# Editing a minibinder against a Limosilactobacillus DUF1659 protein

Let's begin with a leucine. It sits near the end of a helix on our target, a DUF1659 domain-containing protein from Limosilactobacillus, and offers an oily side chain to whatever comes near. Facing it is an 81-residue minibinder with three helices. Every structure and binding effect we discuss comes from computation, with nothing measured at the bench.

Here is the target: MSMTQKFKTAKIQLTLVGEKHPKGAKHILNNVTETISEEQFSLLSSVMETLTGEKVTNANVIETQSIVMD

And here is the starting binder: DNDLELSDENQRMLFSTMPQFVPVARKFSGKKMARIIRIAKKGIKNPKVDIDKKVKEPKVRKAMKEFVNVVHLIKRRLEAQ

Here is the predicted structure of the unmutated complex.
């Protein structure tokens, strides 16, 4: 009988700042993979900056894990 | 409040192309990976970047073009709103 924690889901919350949102606007991207590399994060940040014309100033990864009993 | 909200459809298009592009490039050296990512960033910012001339690897080239095209499609959709 054992307890394990297994990855279930993750989301990334990005804060972008610019002239339209000087205090920051938060964007939530759902269903990201269990891990995100520096390269993947850099690319994702570049996408959001291009789409908004604003700059990424903060990012949070929010992970949900399942507890599994055997 | 948020003026830009990516719909579920736009998020799915973005994420379905992004993982394919990055995993294909994953086994490059650090310098080669950095170059591939730099090219993708330039293509995201400027649709006139010639990915076919810059990326030799056919699978990476195809995946990068698909990803970049999706980003520009989303941008045009948002600009039309």
């Amino acid at each position: 009988m054992s307890m394990t924690q297994k990855f279930k889901t993750a989301k990334i919350q990005l804060t972008l700042v610019g002239e339209k949102h000087p205090k920051g606007a938060k964007h939530i991207l759902n269903n990201v993979t269990e891990t995100i590399s520096e390269e993947q994060f850099s690319l994702l940040s570049s996408v959001m900056e291009t789409l908004t014309g604003e700059k990424v100033t903060n990012a949070n990864v929010i992970e949900t894990q399942s507890i599994v009993m055997d | 409040d948020n003026d830009l909200e990516l719909s579920d459809e736009n998020q799915r298009m973005l994420f379905s192309t992004m993982p394919q592009f990055v995993p294909v490039a994953r086994k490059f050296s650090g310098k080669k990976m950095a170059r591939i990512i730099r090219i993708a960033k330039k293509g995201i910012k400027n649709p006139k970047v010639d990915i076919d001339k810059k990326v030799k690897e056919p699978k990476v080239r195809k995946a990068m073009k698909e990803f970049v095209n999706v980003v520009h499609l989303i941008k045009r959709r948002l600009e039309a709103q």

Our leucine is target L51, and the site runs back along its helix to E39, taking in a strand from H27 to N30 as well. Each variant makes one edit to the working design, meaning the best binder so far, and is compared with it.

## I37K

We swap isoleucine for lysine in the binder's second helix, and the predicted effect is negative. I37 rests against target E39, so you might expect a lysine to form a salt bridge. Instead it lies against target L43, while binder F67 loses its own contact with that leucine. The edit seems to disturb nonpolar packing without gaining a charge pair.

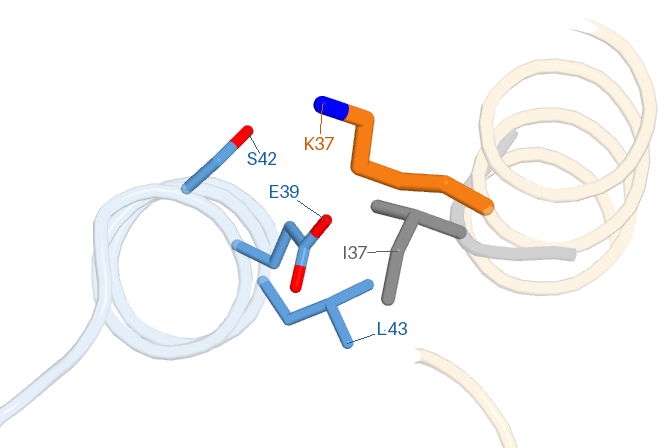
I37K beside target E39, S42 and L43, with the old side chain in gray, the new one in orange and target residues in blue. These views use one predicted model apiece and draw its polar contacts as dashes; the text goes by what most predictions agree on, which may be fewer bonds.

## I74K

With lysine replacing I74 in the binder's third helix, the variant comes out far behind in the prediction. The isoleucine sits against target L51, one hydrocarbon meeting another. The variant cannot be placed reliably on the target, so we can only infer that a charge is costly where the leucine is being shielded from water.

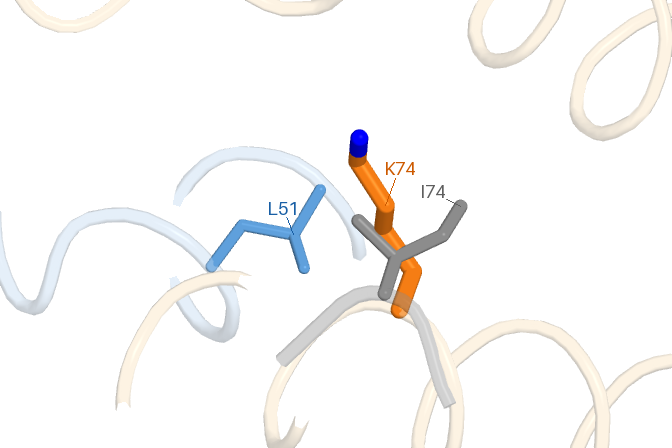
I74K, shown with target L51.

## F67L

Now shrink F67, also in the binder's third helix, to leucine. Predicted binding is weaker. The phenylalanine ring spans target L43 and V47, whereas leucine only grazes L43. Both side chains are hydrophobic, which suggests that the issue is reach: it takes a broad group to cover both of these target residues.

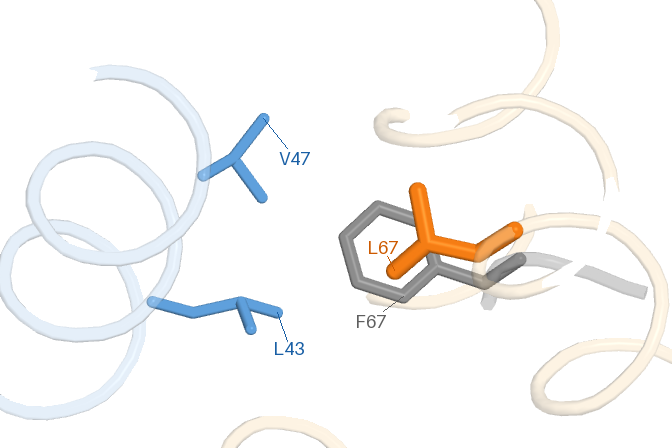
F67L, with target L43 and V47.

## Q11H

In the binder's first helix, Q11H is predicted to be harmful. Glutamine does two jobs here, leaning on target L29 and hydrogen bonding to the backbone of target N30. Histidine keeps the first and loses the second. Its ring can form hydrogen bonds, but probably cannot put a polar atom where the flexible amide does.

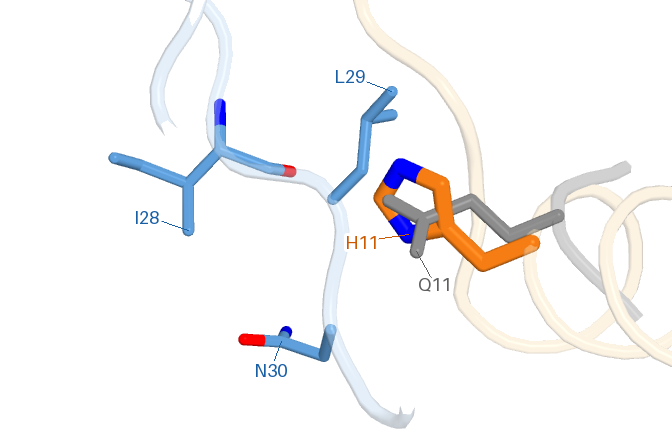
Q11H alongside target I28, L29 and N30.

## A40F

Growing binder A40 into phenylalanine gives a variant that comes out behind in the prediction. From the second helix, alanine only brushes target L43, and the ring makes fuller contact. But the neighbouring binder K41 stops packing against target S42. The added bulk may cost more next door than it earns locally.

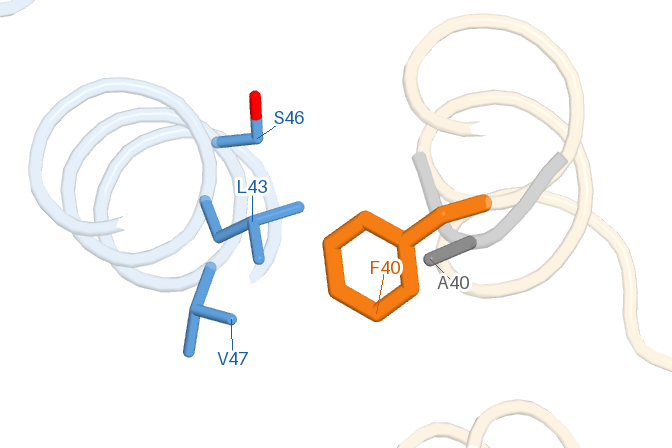
A40F near target L43, S46 and V47.

## K75L

What about leucine for K75, in the binder's third helix? The predicted effect is strongly negative. The lysine lies against target L51, presumably using its long hydrocarbon stem, so leucine would look like a natural match. Yet the variant has no dependable bound arrangement, and the contacts do not tell us why.

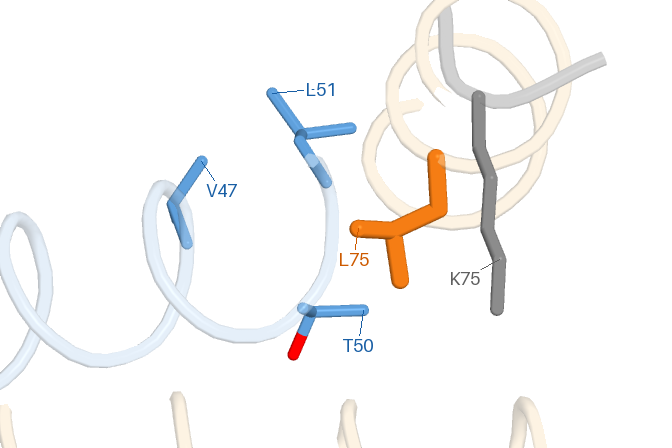
K75L laid onto the earlier design's pose, with target V47, T50 and L51.

## D1P

At the binder's N-terminus, D1P makes predicted binding much weaker. The aspartate sits in a loop with only a glancing contact to target H21, and with proline the binder's placement becomes uncertain. Proline removes a negative charge and constrains the backbone, but so faint a contact cannot explain so large a loss.

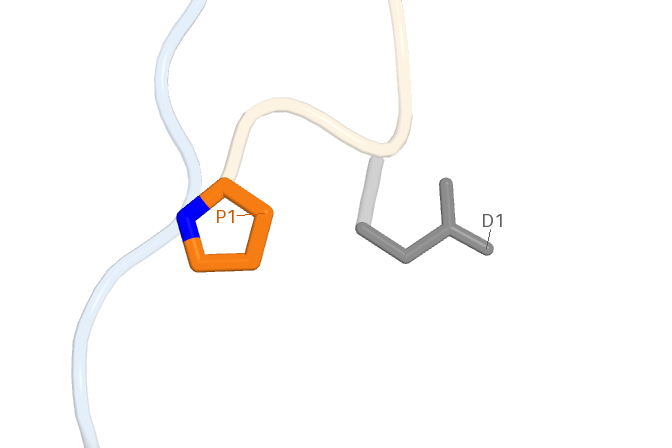
D1P laid onto the earlier design's pose, with no target residue near enough to draw.

## L4I

In the same loop, binder L4 becomes isoleucine, and this variant comes out ahead in the prediction. Leucine touches target H27, L51 and T52 and makes a backbone hydrogen bond to H27. Isoleucine retains just the T52 contact, while binder Q11 gains a hydrogen bond to the backbone of target I28.

Isoleucine branches closer to the main chain, so it may settle the loop in a way that helps the first helix meet the strand. We carry L4I forward in the working design.

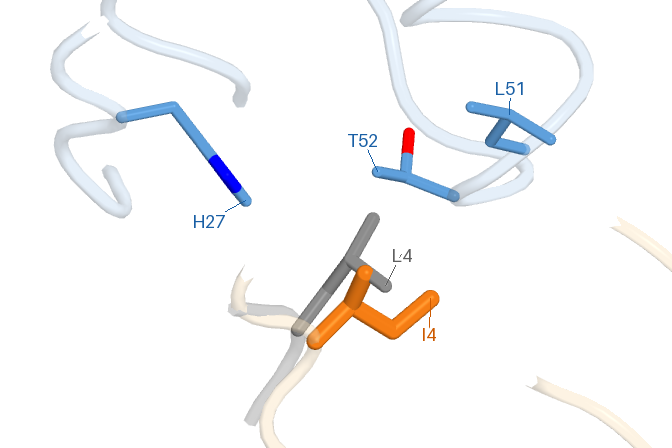
L4I, with target H27, L51 and T52.

## F21K

Replacing F21 with lysine, in the binder's first helix, is predicted to be very harmful. The ring covers target L43, and the lysine variant yields no trustworthy complex. A likely reading is that we have removed a broad nonpolar face and put a water-loving charge beside a leucine.

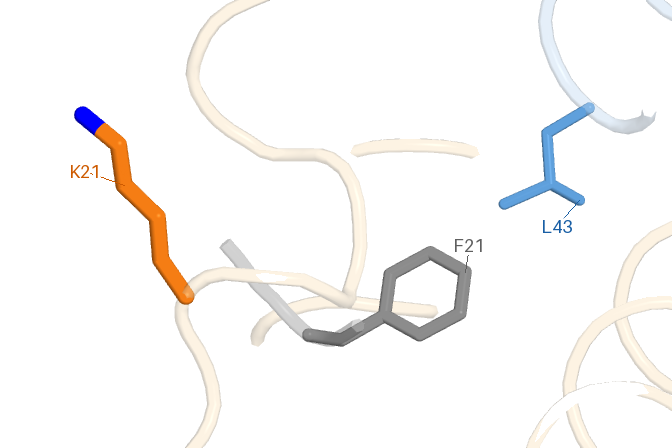
F21K laid onto the earlier design's pose, beside target L43.

## K41S

Shorten binder K41 to serine, and predicted binding is far weaker. In the working design, this second-helix lysine hydrogen bonds to target S42 and lies along both S42 and S46. Serine finds a hydrogen bond to S46 but gives up that packing, and binder F15 loses contact with target L44. Apparently a new hydrogen bond cannot replace everything the long side chain supplies.

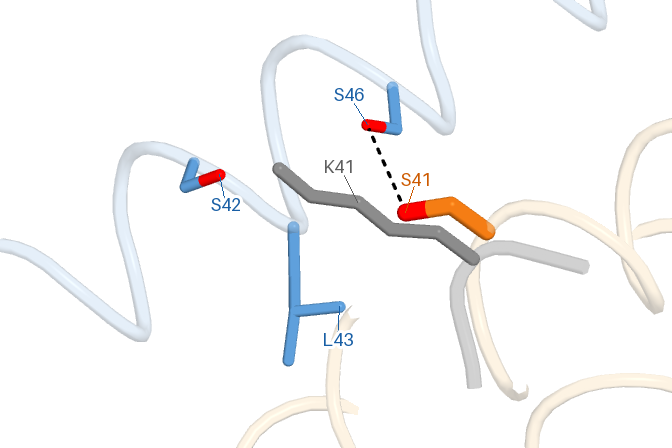
K41S among target S42, L43 and S46.

## M33D

Earlier in the binder's second helix, M33D has a negative predicted effect. Methionine, neutral and flexible, rests against target E39. Aspartate brings its own negative charge close to that glutamate, so repulsion plausibly adds to the cost of losing the methionine's fit.

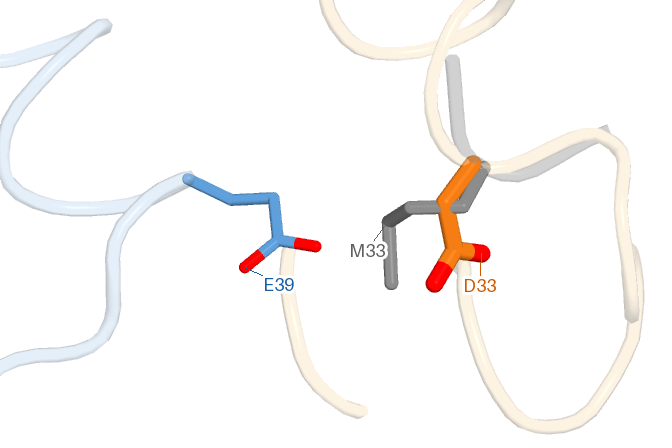
M33D next to target E39.

## I44S

Serine in place of binder I44 leaves the variant far behind in the prediction. From the second helix, isoleucine nestles among target S46, V47 and T50. With serine, no convincing docking emerges. A small polar group probably cannot cover the nonpolar surface that the valine and the threonine's methyl group present.

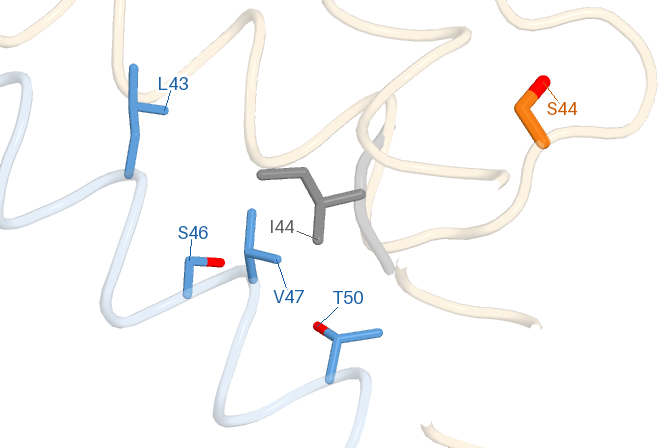
I44S laid onto the earlier design's pose, with target L43, S46, V47 and T50.

## M33Y

We return to binder M33 with tyrosine, and predicted binding is weaker. The ring still meets target E39, but binder I37 no longer does. Tyrosine is uncharged, so repulsion cannot be the whole story at this position. Taken together, the two edits suggest that methionine's slim, adaptable chain suits the space.

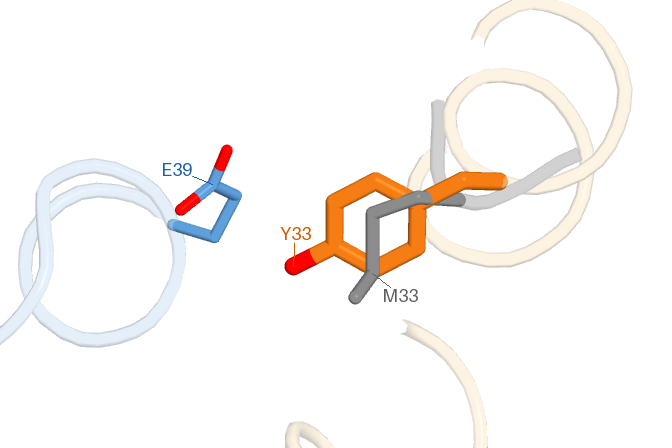
M33Y, shown with target E39.

## L78V

Near the end of the binder's third helix, L78V is predicted to be harmless, with no real gain either. Leucine reaches target L51 in the working design, while the shorter valine makes no lasting contact with the target. This peripheral contact therefore looks dispensable. The working design keeps L78.

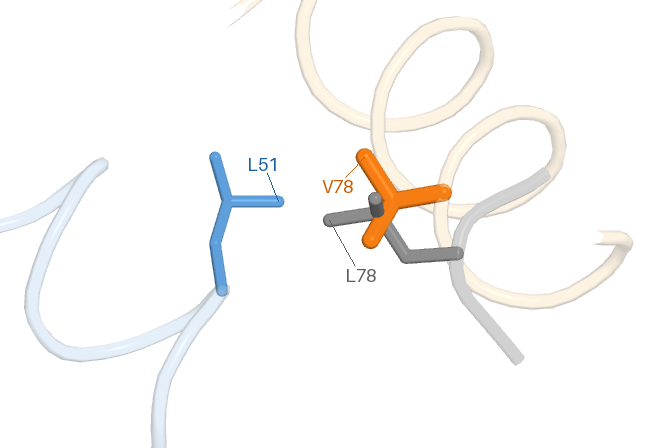
L78V beside target L51.

## P19N

Within the binder's first helix, P19 becomes asparagine, and the predicted effect is positive. Both residues merely skim target Q40. The difference appears next door, where binder M18 now settles against target L43.

Proline lacks the backbone NH that helices use for hydrogen bonding, so replacing it may let the helix relax and bring M18 into position. P19N joins L4I in the working design.

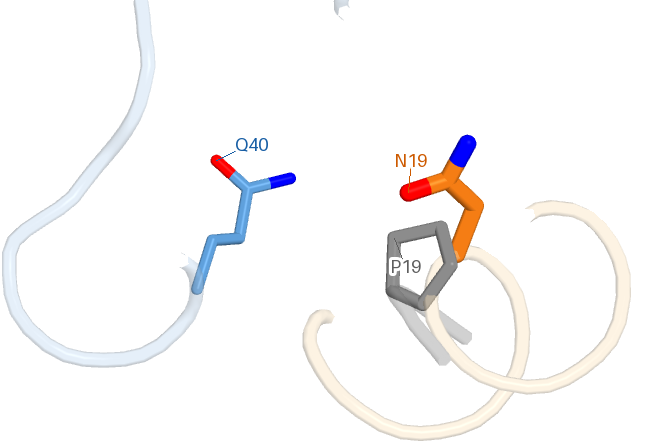
P19N, with target Q40.

## Q20N

One position along the binder's first helix, Q20N leaves predicted binding about the same. Neither amide keeps up a contact with the target, which is probably why shortening the side chain by one carbon matters so little. The working design retains Q20.

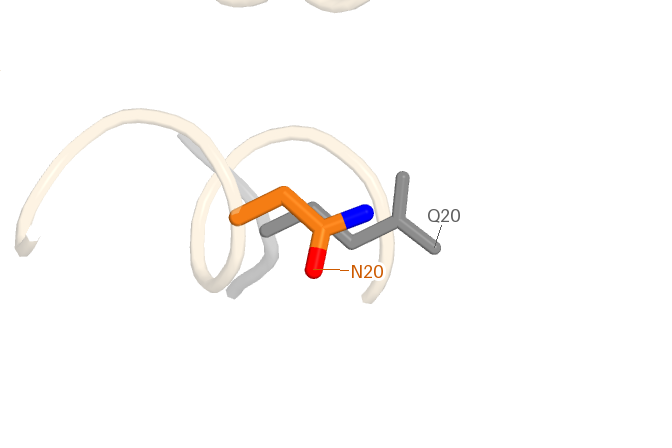
Q20N, with no target residue close enough to show.

## L4I and P19N together

The best design overall carries L4I and P19N, and it comes out far ahead of the starting binder in the prediction.

Its sequence is: DNDIELSDENQRMLFSTMNQFVPVARKFSGKKMARIIRIAKKGIKNPKVDIDKKVKEPKVRKAMKEFVNVVHLIKRRLEAQ

Its interface is modelled with confidence. Binder M18 lies against target Q40, L43 and L44, and binder R26 forms a salt bridge with target E39. Binder I4 now touches target L51 as well as T52. Binder Q11 bonds to the backbone of target N30, though its bond to I28 no longer appears, so we should hold our explanation of L4I loosely.

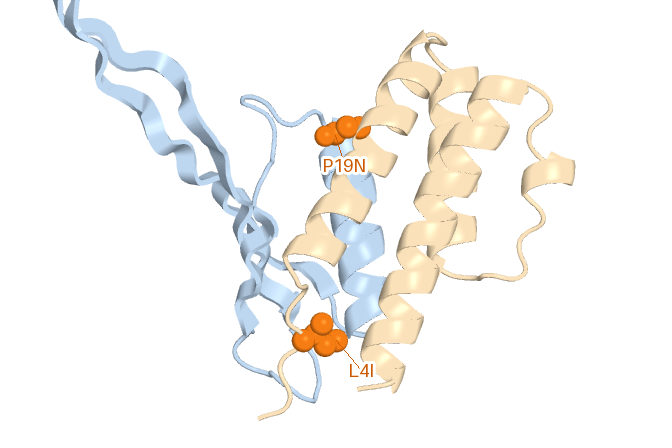
The whole final complex, with the target in pale blue, the binder in pale orange and the side chains changed by L4I and P19N as orange spheres.

## What this target wants from a binder

The predictions favor hydrophobic cover along the target's L43, V47 and L51. On the binder, that means aromatic rings at F21 and F67 and branched aliphatic chains at I44 and I74, with L14, F15, M18 and V71 adding contacts that no edit tests directly.

Around that core, they favor binder side chains with reach: glutamine at 11 for the target's N30 backbone, lysine at 41 for target S42, and neutral M33 and I37 against target E39. They also prefer isoleucine at binder position 4 and asparagine over proline at 19, both apparently helping through other residues. Binder positions 20 and 78 tolerate a conservative shortening.

The predictions argue against putting charges into the binder's hydrophobic contacts, shrinking its central side chains, placing an acid beside target E39, or adding aromatic bulk at binder positions 33 and 40. They also favor keeping binder D1 over proline and K75 over leucine, for reasons the contacts leave open.